# Designing a minibinder for an EAL domain-containing protein from Erwiniaceae

Target sequence: MIKLQQPLEIICDVLHTPAGRIVALDLHYDEPHSAAYRSVVGRLKLESLSTAQREEMLIHQLLSLESMSALLRQRQWLCCITLDFALAQRVTESAFIRHALQHLPFLRLSLSEAFPNLHDGIDNPLIRTLSEQLNTLWLSDLGAGYANLNAVQSHIFEAVRLDRRFFAENVHKSIFIVLLRQIMQMTNRLIVDGVENEAQRVMLEQQGVWALQNYLYAPLPLSKIGDLPD

Starting minibinder: MNFIRLFVSFLRDVVENFDSREAKRQLREAWKLAEKFIKDPEEMKLLREEFEETLDEIERLFGNELGFWSILDED

Structure prediction before any mutation:
């Protein structure tokens, strides 16, 4: 287990319509590094964190969002935090965490395509509890495993984000538009990350894609989101 | 800062929606979380006073059959 002695900074990915209006922020932890994305010195391995450490980091995110809530509500921006299975279980088991979530109605909880038994939709007791008693759900990483169209068809997710690698590998293929239209028959809010150029932005806008991740805006610290245009 | 305000709000929610089967367990879990999150002794003292006031209120309104004060024993 890696010991976290240095505080991680909450970083926001910016979700904006193809036309450029900011609609949401996706929160994660990263080092406040340059565009290099990596440093060989002092790098923390988040994947080795205990469930208790992940829970403390979640609470840190919730408290930080609460401190920013006047701005977020004024701007009408949604926020999204991703839960893995262990953390999702803790959320349903802790009345304190549920209480904190209820104070953040703009917050969405994202489940990845790798989330266990995602294909069961609302028949999954954990997904049912999250969706019915807590915050609105999003789905991330669609296409990473190909197994989860049934989950999208269940309509439990307000928004769906394509896996970045899936988009990069398929955006140039002739079949991509067909796949995109099929997905968009199942969700009203498709999010695309990894858009490379203006031709892609225009195509995605014409298909009715709801948001692009970081195409017009770079990621930034949560503390600095007030610098973004309203 | 915001932890204390949120925790006190949570304590009121527990009393207002009291469920004797769950309340003790949930308060115990929340108190353990507060001990991890609050590092300033003065803030912890203030939060402990609020928590004890909540335990007094639960005892007054619902009785003490469930031994809610044992949450503070840590043993």
């Amino acid at each position: 287990m890696i010991k976290l002695q240095q505080p991680l900074e909450i970083i926001c990915d910016v979700l904006h319509t193809p036309a450029g209006r900011i609609v949401a922020l996706d929160l994660h932890y990263d080092e406040p590094h340059s565009a290099a994305y990596r440093s060989v010195v002092g790098r923390l391995k988040l994947e080795s964190l205990s469930t208790a450490q992940r829970e403390e980091m979640l609470i840190h995110q919730l408290l930080s969002l609460e401190s920013m809530s006047a701005l977020l509500r004024q701007r009408q921006w949604l926020c999204c935090i991703t839960l893995d299975f262990a953390l999702a279980q803790r959320v349903t088991e802790s009345a304190f965490i549920r209480h904190a979530l209820q104070h953040l109605p703009f917050l969405r909880l994202s489940l990845s395509e790798a989330f266990p038994n995602l294909h069961d939709g609302i028949d999954n007791p954990l997904i049912r509890t999250l969706s019915e008693q807590l915050n609105t759900l999003w789905l991330s990483d669609l296409g990473a495993g190909y197994a989860n169209l049934n989950a999208v068809q269940s309509h439990i997710f307000e928004a769906v984000r394509l896996d970045r690698r899936f988009f990069a590998e398929n955006v140039h293929k002739s079949i991509f538009i067909v796949l995109l239209r099929q997905i968009m028959q199942m969700t009203n809010r498709l999010i695309v990350d990894g858009v490379e150029n203006e031709a892609q932005r225009v195509m995605l806008e014409q298909q009715g894609v709801w948001a692009l991740q970081n195409y017009l805006y770079a990621p930034l610290p949560l503390s600095k989101i007030g610098d973004l245009p309203d | 800062m915001n932890f204390i305000r949120l925790f006190v709000s949570f304590l009121r929610d527990v009393v207002e929606n009291f469920d004797s089967r769950e309340a003790k367990r949930q308060l115990r879990e929340a108190w353990k979380l507060a001990e991890k999150f609050i590092k300033d002794p003065e803030e912890m003292k203030l939060l402990r006073e609020e928590f004890e006031e909540t335990l007094d209120e639960i005892e007054r309104l619902f009785g003490n059959e469930l031994g809610f004060w044992s949450i503070l024993d840590e043993d």

All structures and binding outcomes described here were computed, and none was measured.

## Step 1: L61K

With L61K, the modelled interaction got stronger. Position 61, in the binder's third helix, made no lasting contact with the target as leucine or as lysine. Binder F18 newly touched target A95, but the contacts offer no direct explanation for the gain. This variant became the template, the best design so far and the basis for the next replacement.

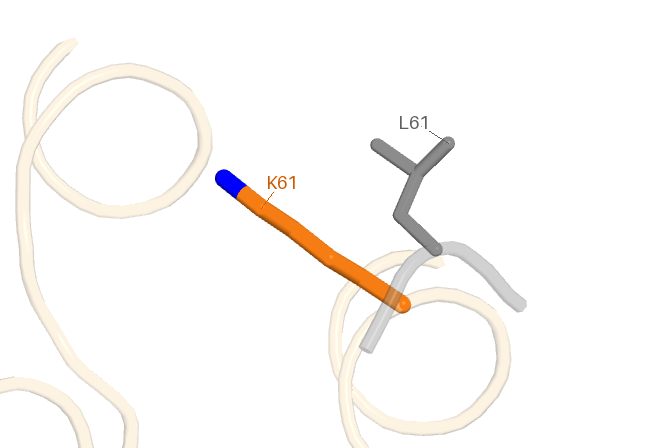
L61K, with the old side chain gray and the new one orange; target residues, blue in the close-ups, are too distant to appear here. Only one of the repeated predictions is pictured each time, with dashes for its possible hydrogen bonds; the text goes by what most predictions agree on, which may be fewer bonds.

## Step 2: L6A+F10K

The L6A+F10K variant scored far below the template and was dropped. In the binder's first helix, L6 had nestled against target F96, H99, A100 and H103, while F10 had covered A95, F96 and H99. The variant could not be placed reliably on the target. Shrinking one side chain and charging the other probably undermined a hydrophobic patch, though their separate effects are unknown.

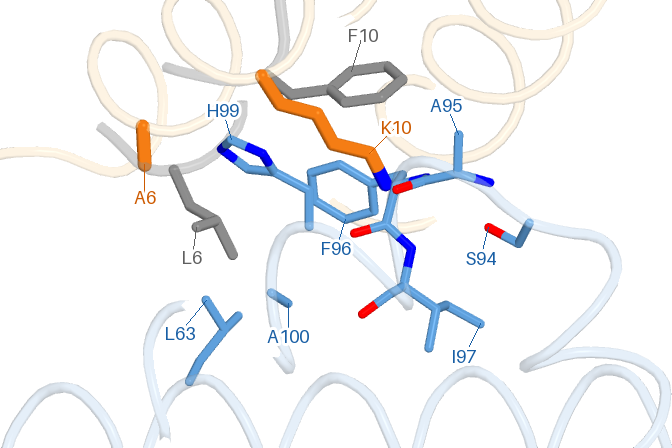
L6A+F10K laid onto the earlier pose, near target L63, A95, F96, H99 and A100.

## Step 3: F3W+F37L

Combining F3W+F37L made the modelled interaction much weaker, so the template stood. In the first helix, F3 had touched target L63 and F96, and tryptophan kept only L63. In the second helix, F37 had spanned target I59 and L63, and the smaller leucine reached only I59. Binder L6 and F7 gained contacts, but Q26 lost its hydrogen bonds to the target backbone. Neither replacement could be singled out as the cause.

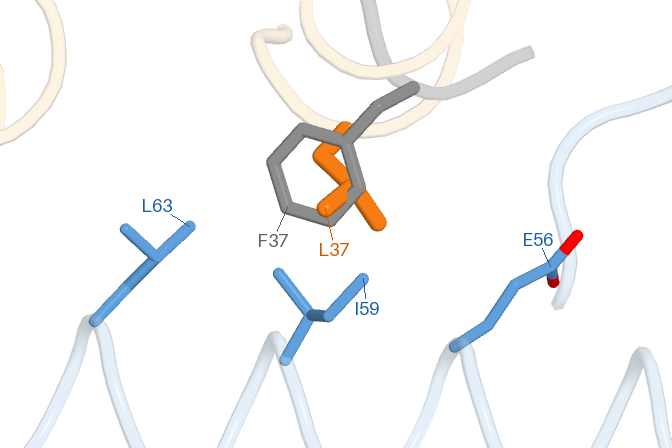
F37L beside target E56, I59 and L63.

## Step 4: F7Y+Q26R

F7Y+Q26R landed far below the template and was discarded. Binder F7 had rested on target F96, and Q26, in the second helix, had hydrogen-bonded to the backbone of target E93 and A95. The pair added a hydroxyl at one site and a long, charged side chain at the other. No dependable pose emerged to show how either fitted.

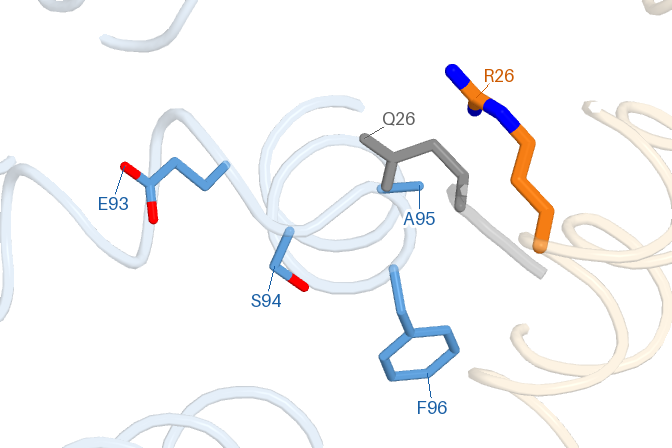
Q26R near target E93, S94, A95 and F96.

## Step 5: R5K

R5K left the modelled interaction essentially unchanged, and arginine was retained. From the first helix, R5 had formed a salt bridge with target E66. Lysine kept the positive charge but found no stable partner, which suggests that this particular bridge was dispensable.

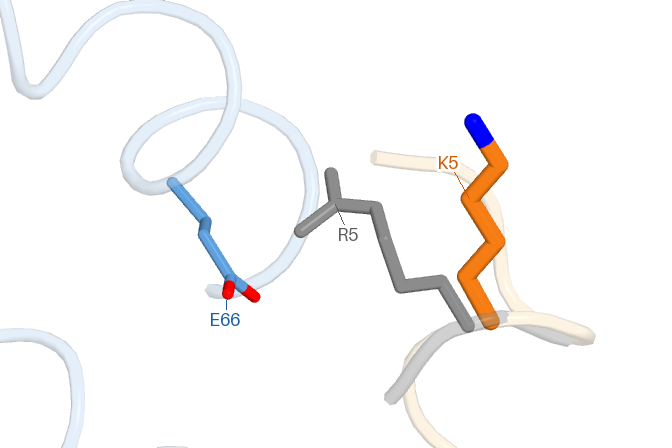
R5K beside target E66.

## Step 6: L6N+F7H

The modelled interaction became far weaker with L6N+F7H, which was set aside. Binder L6 and F7 had both leaned on target F96, and with more polar residues in their place the complex had no trustworthy arrangement. As in step 2, the likely cost was lost hydrophobic cover around F96, although the change at position 6 was again not isolated.

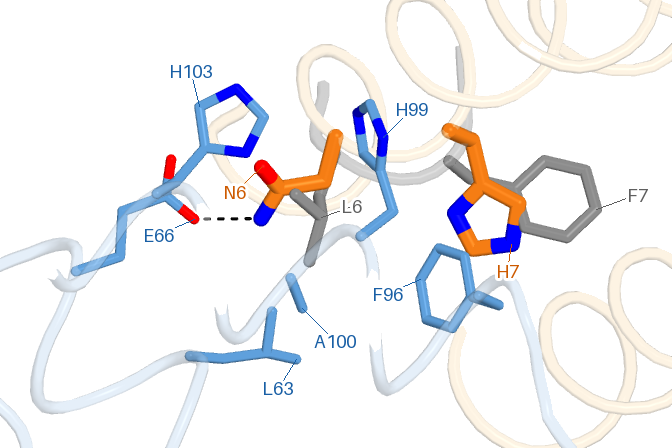
L6N+F7H among target L63, E66, F96, H99, A100 and H103.

## Step 7: F10L

On its own, F10L scored below the template, so phenylalanine stayed. Leucine still touched target A95, F96 and H99, but the backbone hydrogen bond with H99 disappeared. Binder F7 also lost touch with F96, while N2 picked up target L63. The broad aromatic ring may seat this helix better than a smaller, branched side chain can.

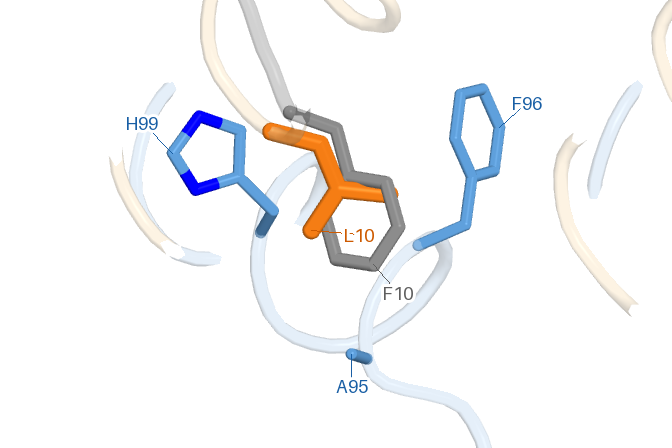
F10L against target A95, F96 and H99.

## Step 8: R5W

A much weaker modelled interaction followed R5W, and it was not kept. Tryptophan gave up the salt bridge with target E66 and lay against H103, while binder K36 gained a contact with target E56. Since lysine had lost the same bridge harmlessly, the bulky ring or the missing positive charge was the more plausible problem.

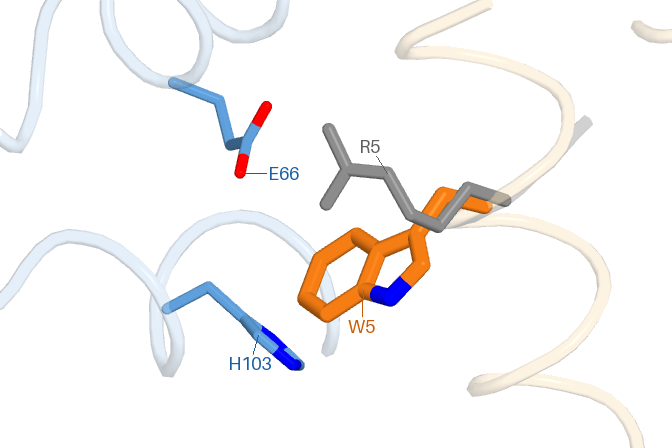
R5W near target E66 and H103.

## Step 9: Q26N+F37W

Q26N+F37W scored below the template and went no further. The shorter asparagine kept its hydrogen bond to the backbone of target A95 but no longer reached that of E93. Tryptophan at binder position 37 added target H60 to the existing I59 and L63 contacts. Wider coverage was not enough to improve the pair, and either replacement might have carried the cost.

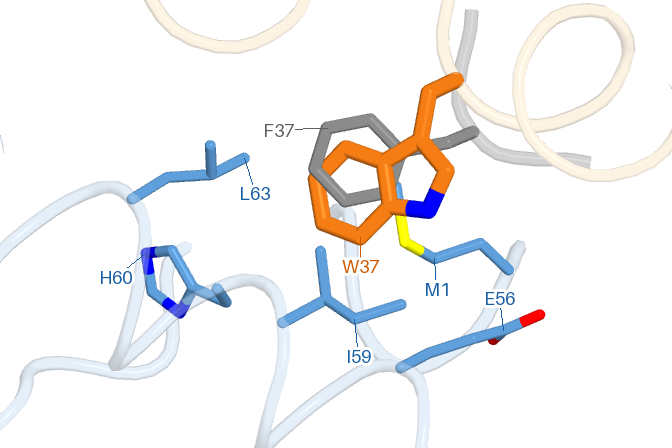
F37W beside target E56, I59, H60 and L63.

## Step 10: Q26R

Made alone, Q26R left the modelled interaction far weaker, and the template kept glutamine. Arginine still touched target A95, but it lost both backbone hydrogen bonds and brought its positive charge close to target R98. Binder F7 and F18 lost their contacts too, although S9 and E29 formed new hydrogen bonds. Charge repulsion may have compounded a poor fit. This replacement could have sufficed for the drop in step 4, leaving the effect of F7Y unknown.

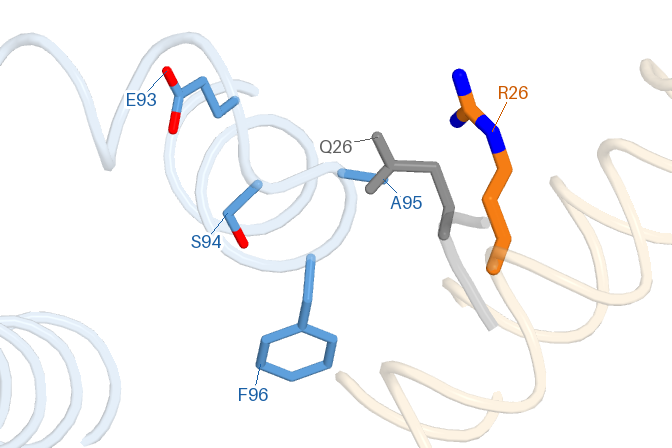
Q26R alone, near target E93, S94, A95 and F96.

## Step 11: R5F

R5F also scored far below the template and was abandoned. In place of arginine's salt bridge, the phenyl ring only grazed target E66 and H103. Together with the lysine and tryptophan results, this suggested that the polar spot beside E66 suits a flexible, positive side chain better than an aromatic one.

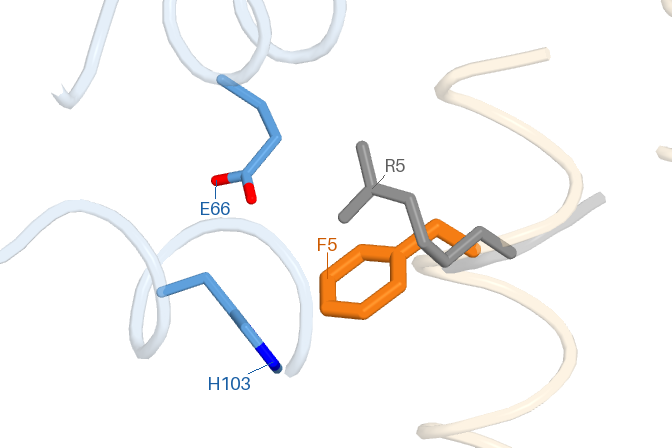
R5F near target E66 and H103.

## Step 12: K39E

After K39E, the design scored about level with the template, which remained as it was. Neither lysine nor glutamate at this binder loop position engaged the target consistently, which probably explains why reversing the charge mattered so little.

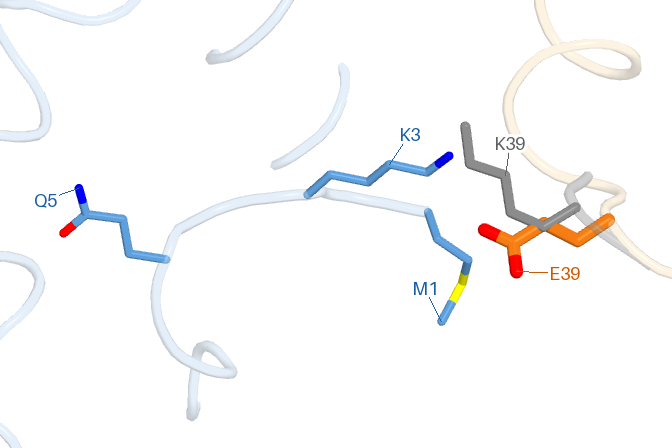
K39E with target M1, K3 and Q5.

## Step 13: N2V

The modelled interaction grew stronger with N2V. In the loop at the binder's N-terminus, asparagine had touched only target S67, whereas valine fitted against L63, E66 and S67. A compact nonpolar side chain plausibly extended the hydrophobic contact around L63. The new template carried L61K+N2V.

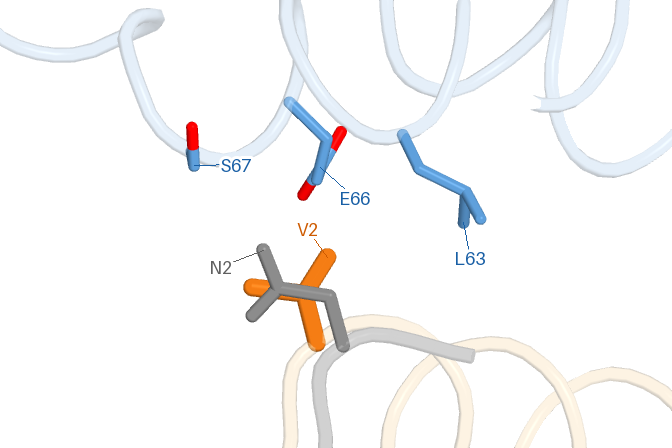
N2V against target L63, E66 and S67.

## Step 14: Q26E+K36R

Q26E+K36R weakened the modelled interaction and was not adopted. Glutamate kept the hydrogen bond to the backbone of target A95 but lost the one to E93. Further along the binder's second helix, K36 had formed a salt bridge with target E56, whereas arginine merely brushed A52 and E56. Binder E29 also lost its bridge to target R90. This step alone could not apportion the loss.

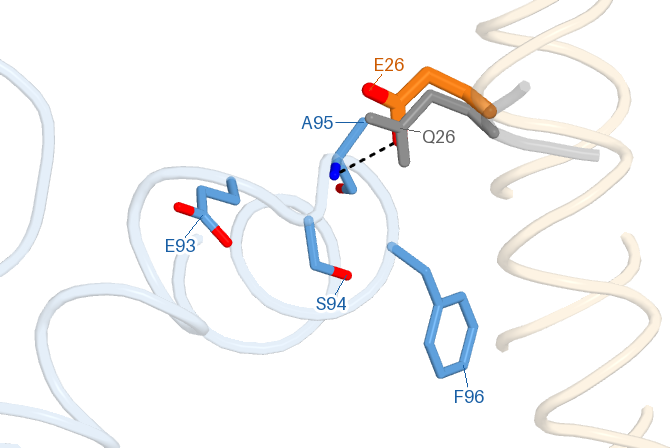
Q26E, from the double replacement, near target E93, S94, A95 and F96.

## Step 15: Q26E

Without its partner, Q26E still scored below the template and was dropped, so K36R was not needed for a decline. The bond to the backbone of target E93 was again missing. Binder F7 lost target F96, while S9 gained a hydrogen bond to target H103. Glutamine's amide can donate a hydrogen bond to a backbone carbonyl, which a charged glutamate cannot. Asparagine and arginine had also missed E93, suggesting that both length and a neutral amide mattered here.

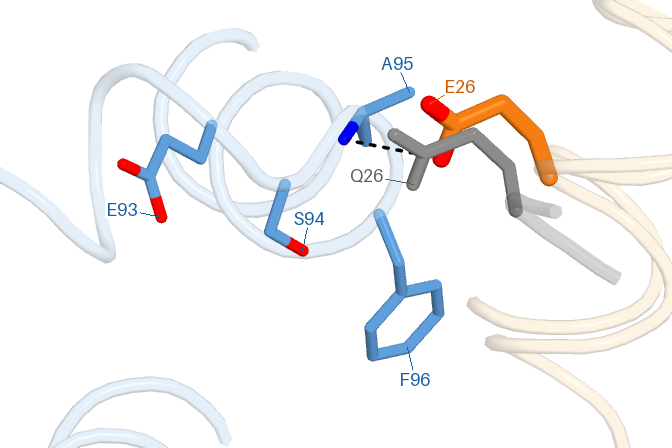
Q26E alone, near target E93, S94, A95 and F96.

## Step 16: F3Y+E29V

F3Y+E29V scored above the template. Tyrosine kept phenylalanine's contact with target L63 but not with F96, and valine, in the second helix, gave up the salt bridge to target R90 without finding another partner. Binder M1 settled against target S64, S67 and M68, while V2 and L6 shed some contacts. The repositioned N-terminus may have outweighed those losses, but neither replacement could be credited individually. Both joined L61K+N2V in the template.

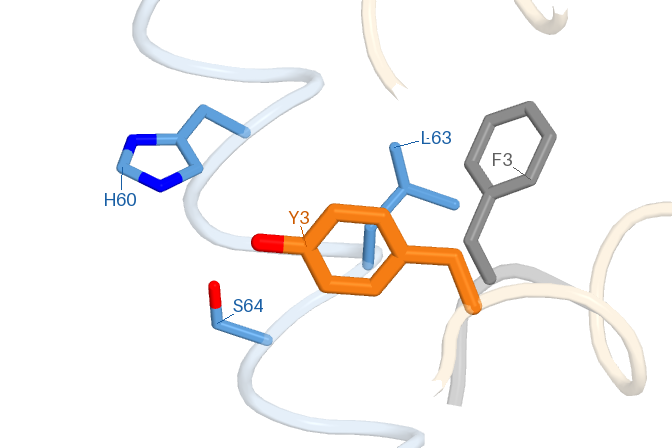
F3Y, with the old binder laid onto the new pose, near target H60, L63 and S64.

## Step 17: D13Y

D13Y made no appreciable difference to the modelled interaction and was not carried forward. Aspartate and tyrosine both lay against target H99 from the binder's first helix. Binder Y3 gained target S67 and L6 regained H103, while Q26 lost its close fit against A95. The larger ring apparently offered no net advantage.

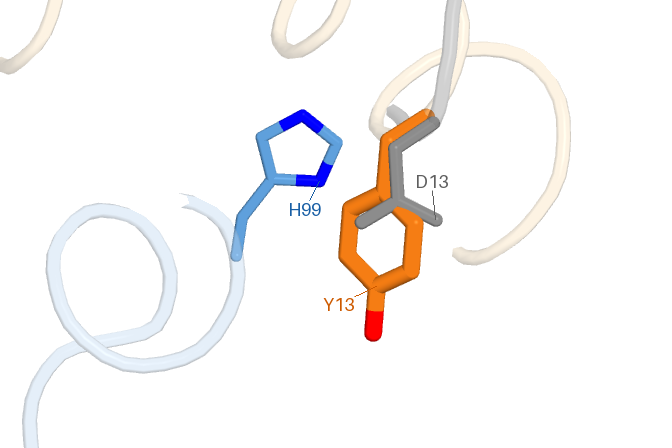
D13Y beside target H99.

## The resulting design

The best design came from step 16 and carried N2V+F3Y+E29V+L61K. It scored far above the starting minibinder, with a confidently predicted interface.

Final sequence: MVYIRLFVSFLRDVVENFDSREAKRQLRVAWKLAEKFIKDPEEMKLLREEFEETLDEIERKFGNELGFWSILDED

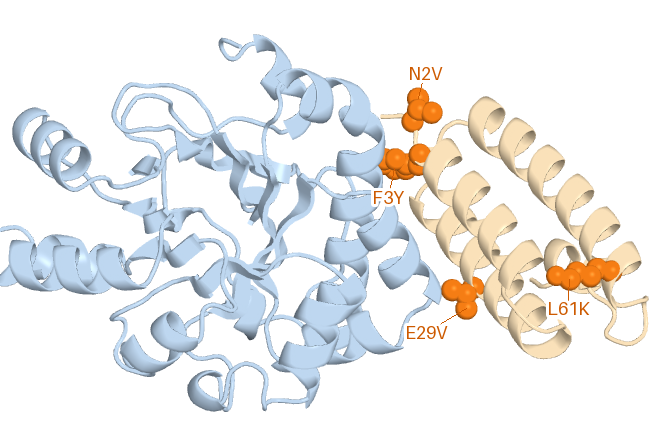
The final complex, with the target pale blue, the binder pale orange and the side chains that differ from the start as orange spheres.

## What the predictions favor

The predictions favored hydrophobic cover over the target's helical surface around I59, L63, A95 and F96. Binder L6, F7 and F10 supplied much of it, supported by Y3, L33 and F37, while S9 and the F10 backbone hydrogen-bonded to target H99. Position 10 did better with phenylalanine than with leucine, and paired replacements that put small or polar residues into this core fared very poorly.

At the edges, the predictions preferred valine to asparagine at binder position 2, and the final pose had M1 lying against target S64, S67, M68, L222 and S223. Position 5 suited arginine or lysine beside target E66. Glutamine remained the best residue tried at position 26, although the final model showed only its contact with target A95, without the earlier hydrogen bonds. Binder K36 paired with target E56, but its value was never tested alone, and positions 13 and 39 tolerated the replacements tried.

The modelled results argued against aromatic rings at position 5, either charge at position 26, and any thinning of the nonpolar contact around target F96.